# Side-chain substitutions in an antibody Fv against V-type ATP synthase subunit F

A surface that mixes charged and nonpolar side chains poses a double problem: a binder must cover the nonpolar patches without stripping water from charges it cannot pair. The site considered here, on V-type ATP synthase subunit F from Bacillota, is of this kind, with glutamates and lysines lying among alanines, valines and leucines on two helical stretches and their adjoining loops. All structures and binding effects below are computed, and none has been measured experimentally.

Target sequence: MPKYKIAVIGDKDSILGFKTIGVDTYPVTSSEEALAVLKKLAASDCGVIFLTEELAGELEDVVNELNKRFLPAVVLIPNSKGTLGIGIDQIKKNVEKAIGADILFRKEG

Starting Fv: VH: QVQLVQSGAEVKKPGASVKVSCKAFGYTFTGKWMHWVRQAPGQGLEWVGWIRPFNGVTKYAQKFQGRVTMTRDTSISTAYMELSRLRSDDTAVYYCAREGAHLSEDHDEVWGQGTMVTVSS VL: DIQMTQSPSSVSASVGDRVTIACRASQDIKKWLNWYQQRPGKAPQLLIYAASKLASGVPSRFSGSGSGTDFTLTINSLQPEDFATYYCQQKKTLEYTFGGGTKLEIK

Co-folded model of the target and the binder:
Amino acid sequence: MPKYKIAVIGDKDSILGFKTIGVDTYPVTSSEEALAVLKKLAASDCGVIFLTEELAGELEDVVNELNKRFLPAVVLIPNSKGTLGIGIDQIKKNVEKAIGADILFRKEG
Amino acid sequence: QVQLVQSGAEVKKPGASVKVSCKAFGYTFTGKWMHWVRQAPGQGLEWVGWIRPFNGVTKYAQKFQGRVTMTRDTSISTAYMELSRLRSDDTAVYYCAREGAHLSEDHDEVWGQGTMVTVSS
Amino acid sequence: DIQMTQSPSSVSASVGDRVTIACRASQDIKKWLNWYQQRPGKAPQLLIYAASKLASGVPSRFSGSGSGTDFTLTINSLQPEDFATYYCQQKKTLEYTFGGGTKLEIK
């Protein structure tokens, strides 16, 4: 079976750390941008799309419709506004818990 | 030059099926959503459904559930819409339409030329 | 399901007139509304997206406004090529729901 990509959509500060763990990052500044990226990723080989909660509130119907299907899985993550940055280990734990341990960090060629 | 080219007009009898094709040119076919919209003579636009060409996932308008099937062949960048158990009120022009992304460069929608399907005894 | 209602269903106007077309959604669709123009015998063309933003190549005499449930398309100083049918479409969901259309005819 083909490997699926993992992506994150959100404000730059909330998603910055995902780049270091092999997640494709899509920084956006508006709900229009977020919707466009979300639809683009949903049309692609992306299996999991992380989306920050503030943007998800603007896109609730689209997120709900996408999640009616097995793929892609749109998974909400908290924004990091004014809070401590999330360390790489914490991001990995949160992602693994949300979507299953082995999908995110498989290192097969 | 992004372009959608549809198959030619069809004349069908009630109870038959029709399969309309829509071939895409000038963009990555699997990277954009494809919609089907119809318009009966003298009437408004009616959304039929969408397909995600990458994985073939579809959603149909409730009115067409059970009668429409949308498929694609990614090797030839072609989407298909098949409508079964045709009735005279299915007589319409059927359009395929590539969805635009809501970014400034990609927000443009592209429509096919339309395929007239006539259902008559 | 979101339903889209357009009014009027038709309007007669002269070249140079200002015309306003209304579209109402059955529920809050925020800014997620498109406007389309369809000239006779042609496929529809996108005019306005996100309620108020002009699509590429659309003349500035077209404008859109509104949010929530009530939306308006305005055409300032009508030109002969503007006599067409106009459709609104909600885009809040993945289901594309069109309004019934407004036919703009020459008076």

Residues are numbered sequentially along each chain, not by an antibody convention. Each design makes one substitution in the running best, initially the starting Fv, and is compared with it.

## The CDR-H2 tip and light-chain loops

The first design changes heavy-chain phenylalanine 54 to tyrosine, at a position resting against target Ser44 and Asp45. Predicted binding is about the same. Tyrosine keeps those contacts and reaches target Ala43, but its hydroxyl finds no hydrogen-bond partner on the target, which may explain the indifference.

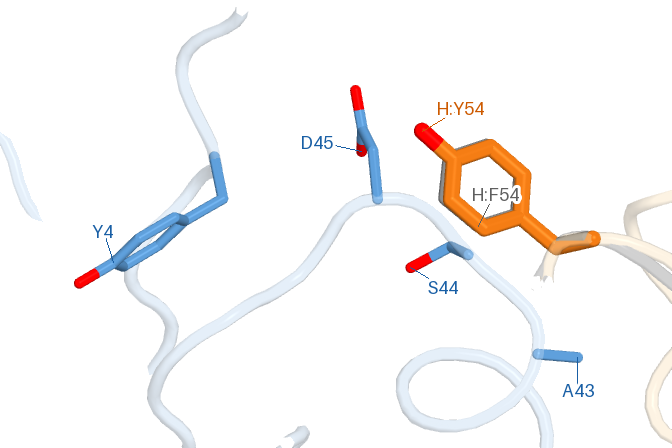
Heavy-chain phenylalanine 54 (gray) to tyrosine (orange), with target Tyr4, Ala43, Ser44 and Asp45 in blue. Dashes in these pictures mark polar contacts in a single prediction; some don't hold up in repeat predictions, and the text doesn't count them.

Light-chain threonine 93 to leucine enlarges a residue that only grazes target Asp61. The modelled interaction is essentially unchanged. Leucine lies against Asp61 and light-chain Tyr96 gains a hydrogen bond to target Lys39, while heavy-chain Lys59 loses its packing against target Glu65 and nears the like charge of target Arg69. These shifts may cancel.

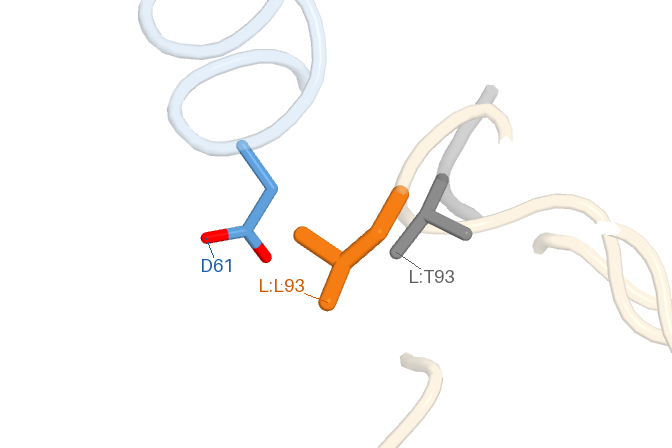
Light-chain threonine 93 to leucine, beside target Asp61.

Light-chain lysine 53 to leucine replaces a salt-bridge partner of target Glu32. The design is expected to bind about as well as the running best. Leucine contacts Glu32 instead, suggesting that the ion pair is worth little more than simple packing here.

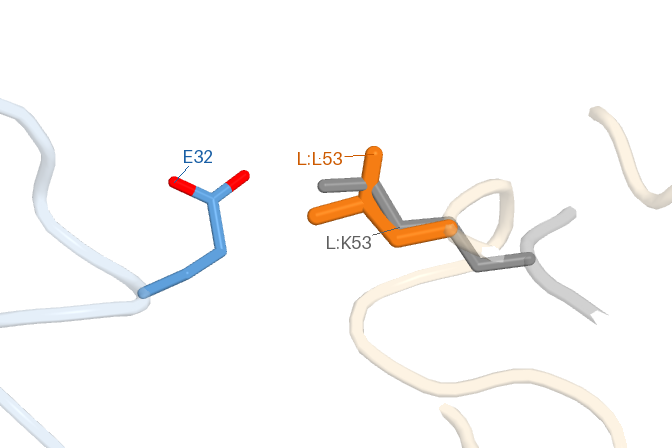
Light-chain lysine 53 to leucine, beside target Glu32.

Heavy-chain phenylalanine 54 to arginine puts a positive charge where the ring meets target Ser44 and Asp45. Predicted binding hardly moves. Like tyrosine, arginine covers both residues and target Ala43, and it forms no salt bridge with Asp45. This position seems to accept several large side chains equally.

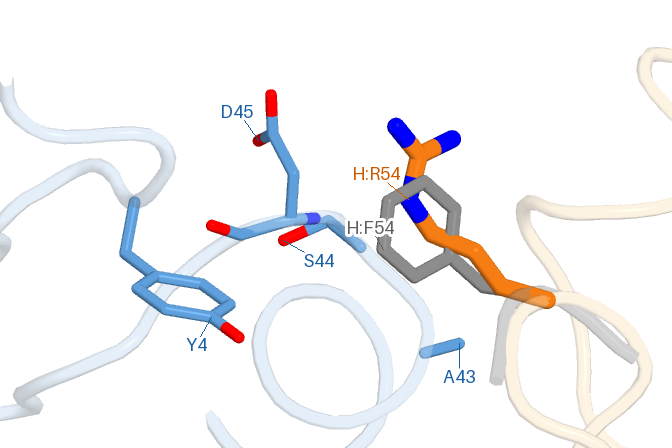
Heavy-chain phenylalanine 54 to arginine, with target Tyr4, Ala43, Ser44 and Asp45.

## CDR-H3 and CDR-L3

Heavy-chain histidine 102 to proline alters a residue in glancing contact with target Glu32 and Ala36. The modelled interaction holds steady. Proline merely brushes Ala36, so neither side chain appears to contribute much.

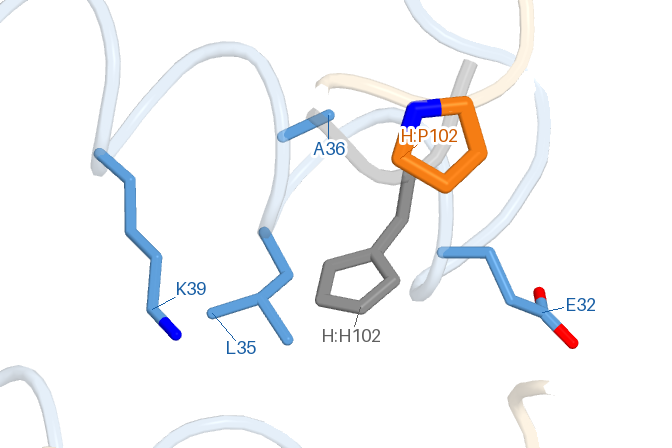
Heavy-chain histidine 102 to proline, near target Glu32, Leu35, Ala36 and Lys39.

Light-chain leucine 94 to tyrosine changes a side chain seated against target Val62, Glu65 and Leu66. This design is expected to be a much weaker binder. Its placement on the target is uncertain, so new contacts cannot be assigned. Plausibly, a long, rigid ring does not fit the space that leucine occupies.

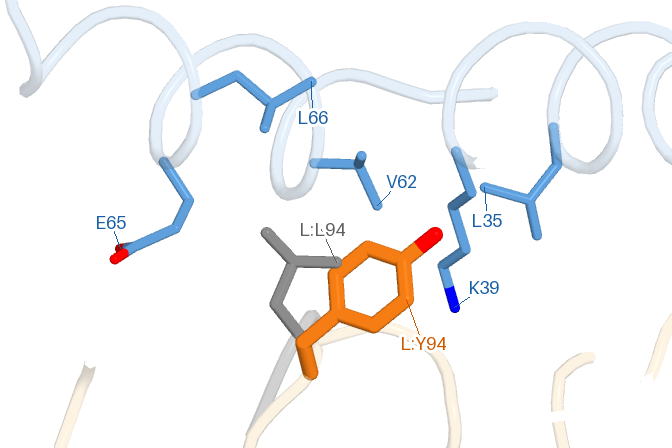
Light-chain leucine 94 to tyrosine, superimposed on the earlier design's pose, with target Leu35, Lys39, Val62, Glu65 and Leu66.

Heavy-chain leucine 103 to tyrosine makes the same exchange against target Glu33 and Ala36. No appreciable change in binding is predicted. The ring lies on target Glu32 and Glu33, apparently trading one contact for another of similar value.

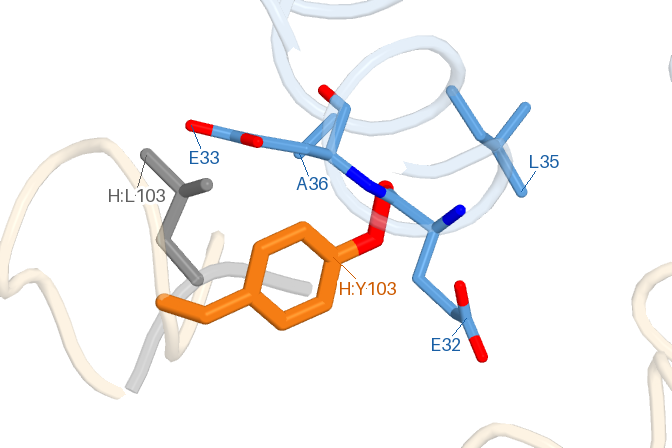
Heavy-chain leucine 103 to tyrosine, with target Glu32, Glu33, Leu35 and Ala36.

## CDR-H1 and CDR-H2

Heavy-chain lysine 32 to arginine preserves the charge of a residue that just reaches target Ala43. Expected binding stays level. Arginine sits near the like charge of target Lys40. Elsewhere, light-chain Leu94 shifts its contact from target Val62 to Lys39, and heavy-chain Lys59 and Glu99 lose some packing. The contacts do not explain why this costs so little.

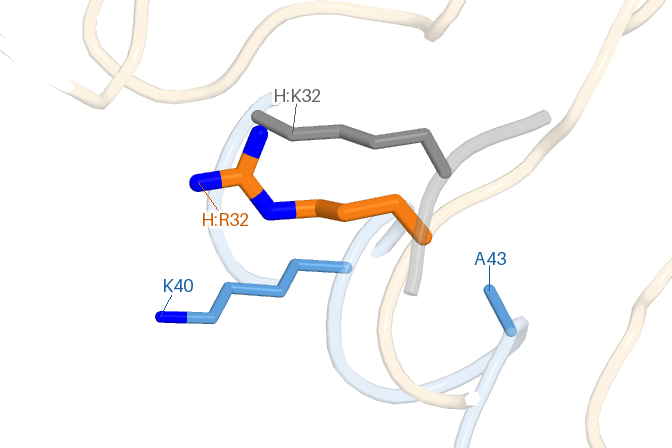
Heavy-chain lysine 32 to arginine, near target Lys40 and Ala43.

Heavy-chain tryptophan 50 to glutamate introduces an acid where the indole lightly touches target Arg69. The substitution is predicted to diminish binding, and no reliable bound arrangement emerges. So slight a contact hardly accounts for the loss; the tryptophan may instead support the surrounding antibody loops.

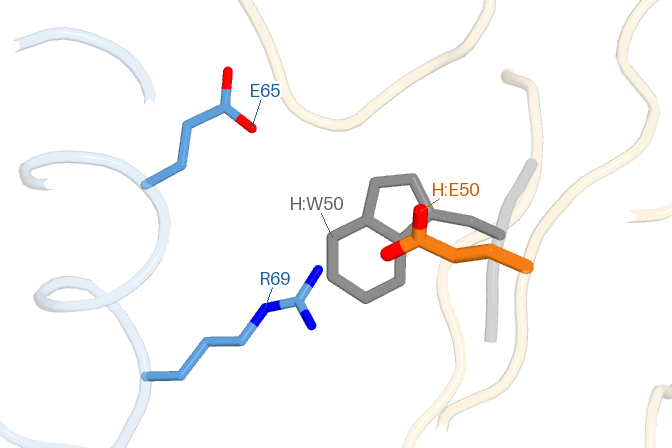
Heavy-chain tryptophan 50 to glutamate, with target Glu65 and Arg69.

Heavy-chain arginine 52 to tyrosine exchanges a side chain that hydrogen-bonds to the backbone of target Ala42 and Leu71. The modelled interaction gets weaker, and the complex is too uncertain to describe. A single hydroxyl probably cannot bridge separate backbone carbonyls as a guanidinium group can. The starting Fv remains the running best.

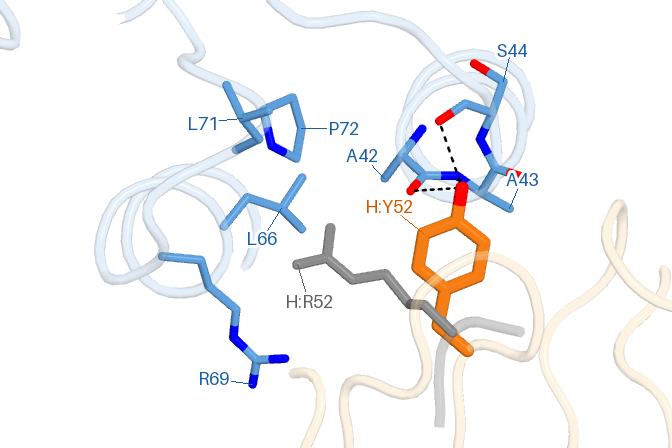
Heavy-chain arginine 52 to tyrosine, with target residues including Ala42, Ala43, Leu71 and Pro72.

## Light-chain contacts with the target helices

Light-chain tryptophan 32 to phenylalanine shrinks a ring lying across target Ser31, Glu32, Leu35 and Leu59. The design is expected to be a stronger binder and becomes the running best. Phenylalanine keeps the same partners. Light-chain Leu94 gains contact with target Lys39, and light-chain Lys30 trades a hydrogen bond to the backbone of target Gly57 for packing against Glu58. The smaller ring may let the light chain settle more comfortably.

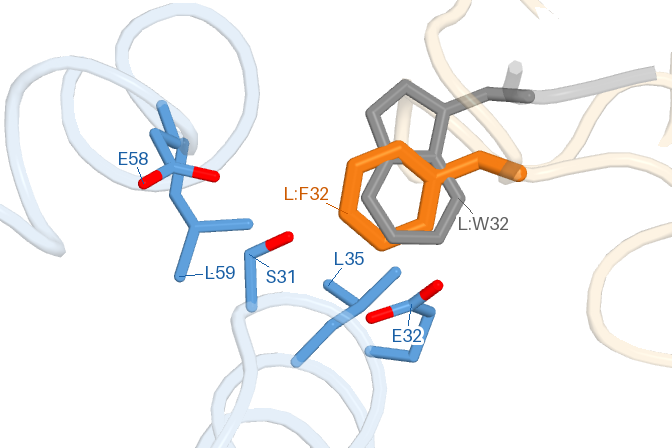
Light-chain tryptophan 32 to phenylalanine, with target Ser31, Glu32, Leu35, Glu58 and Leu59.

On this background, light-chain leucine 94 to phenylalanine replaces a residue touching target Lys39, Val62, Glu65 and Leu66. This is predicted to diminish binding sharply, and leucine is retained. The bound geometry is again unresolved. Because phenylalanine and tyrosine fare alike, ring size or shape is a likelier cause than the hydroxyl.

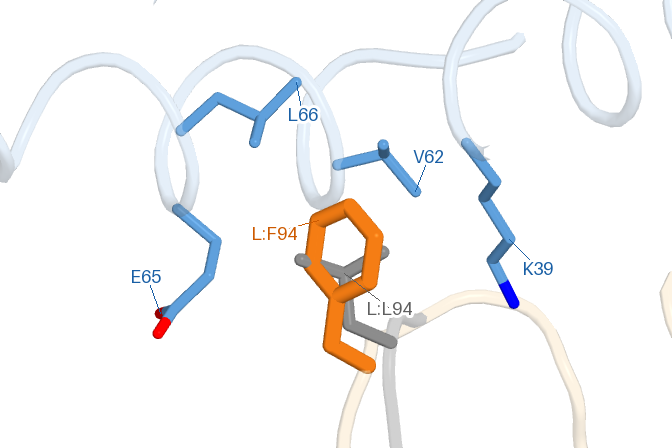
Light-chain leucine 94 to phenylalanine, with target Lys39, Val62, Glu65 and Leu66.

## Heavy-chain contacts around target Arg69 and Lys39

Heavy-chain valine 57 to aspartate places a charge where a nonpolar side chain leans on target Arg69. The modelled interaction gets stronger, and the substitution is carried forward. Aspartate forms a salt bridge with Arg69, heavy-chain Trp50 closes against that arginine, and heavy-chain Phe54 reaches target Tyr4. Charge pairing is the likely source of the gain, perhaps aided by the closer packing.

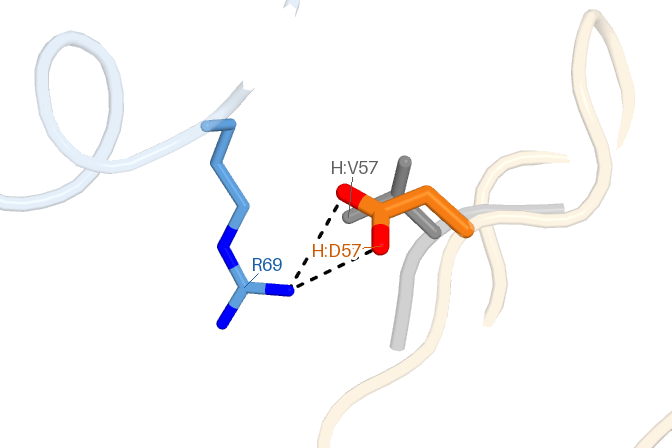
Heavy-chain valine 57 to aspartate, beside target Arg69.

Heavy-chain tryptophan 33 to leucine replaces a ring that hydrogen-bonds to the backbone of target Lys39 and covers Lys39, Ala42, Ala43 and Leu66. A far weaker binder is expected, so tryptophan stays. Leucine reaches only Ala43. Heavy-chain Arg52 and light-chain Lys30 gain hydrogen bonds to the target backbone, but the light chain loses packing against target Glu32, Glu58 and Leu59. Leucine apparently cannot replace the indole's combination of breadth and hydrogen bonding.

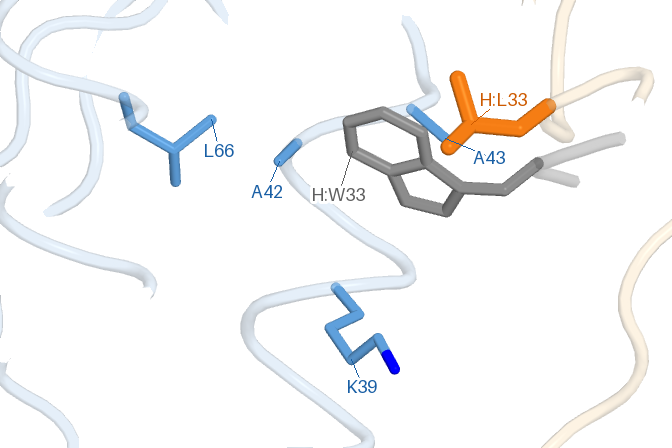
Heavy-chain tryptophan 33 to leucine, with target Lys39, Ala42, Ala43 and Leu66.

Heavy-chain alanine 101 to tyrosine enlarges a residue that, in the running best, scarcely meets target Ala36. The substitution is predicted to boost binding and is kept. Tyrosine spreads over target Ala36, Lys39 and Lys40, while heavy-chain Trp33 gives up its packing against Lys39 but retains its hydrogen bond. The new ring probably fills open space along the lysines' aliphatic stems.

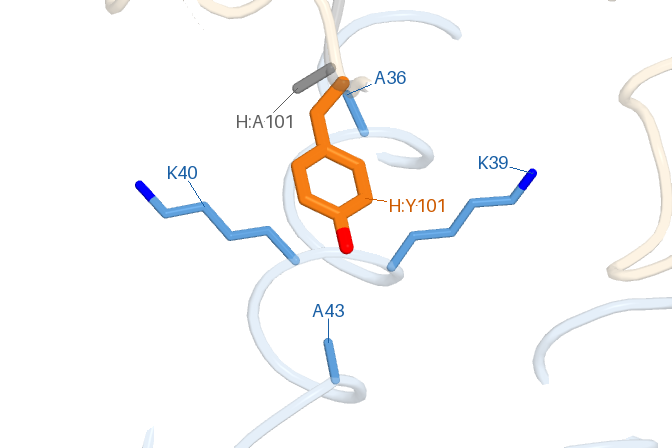
Heavy-chain alanine 101 to tyrosine, with target Ala36, Lys39, Lys40 and Ala43.

## The whole interface

The best design overall combines light-chain Phe32 with heavy-chain Asp57 and Tyr101. It is expected to be a much stronger binder than the starting Fv, and its interface is modelled with confidence.

Final Fv: VH: QVQLVQSGAEVKKPGASVKVSCKAFGYTFTGKWMHWVRQAPGQGLEWVGWIRPFNGDTKYAQKFQGRVTMTRDTSISTAYMELSRLRSDDTAVYYCAREGYHLSEDHDEVWGQGTMVTVSS VL: DIQMTQSPSSVSASVGDRVTIACRASQDIKKFLNWYQQRPGKAPQLLIYAASKLASGVPSRFSGSGSGTDFTLTINSLQPEDFATYYCQQKKTLEYTFGGGTKLEIK

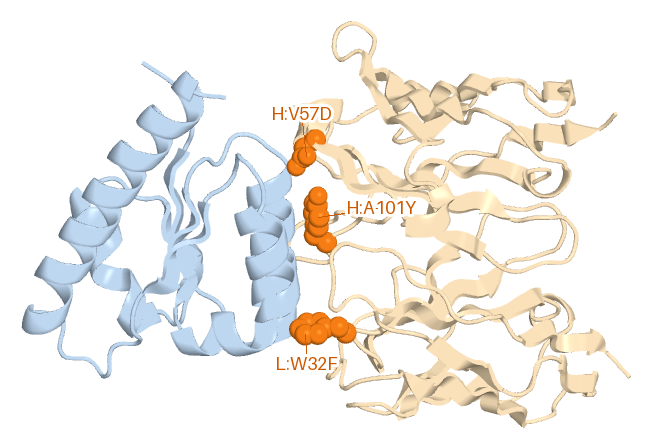
The final complex, with the target in pale blue, the Fv in pale orange and side chains that differ from the start as orange spheres.

On the heavy chain, the predictions favor tryptophan at 33 and arginine at 52, both hydrogen-bonding to the target backbone, and tyrosine at 101 to cover target Ala36, Lys39 and Lys40. Around target Arg69 they favor an acid at heavy-chain 57 with tryptophan kept at 50. On the light chain they prefer moderate bulk: phenylalanine over tryptophan at 32, and leucine at 94. Salt bridges from heavy-chain Lys59 and Glu99 and light-chain Lys92 to target Glu65, Lys39 and Asp61, respectively, also line the interface, although no substitution tests their worth.

Heavy-chain positions 32, 54, 102 and 103 and light-chain positions 53 and 93 accept the substitutions tried without predicted gain. The changes to avoid, according to the predictions, are an aromatic ring at light-chain 94 and leucine at heavy-chain 33, followed by glutamate at heavy-chain 50 and tyrosine at heavy-chain 52.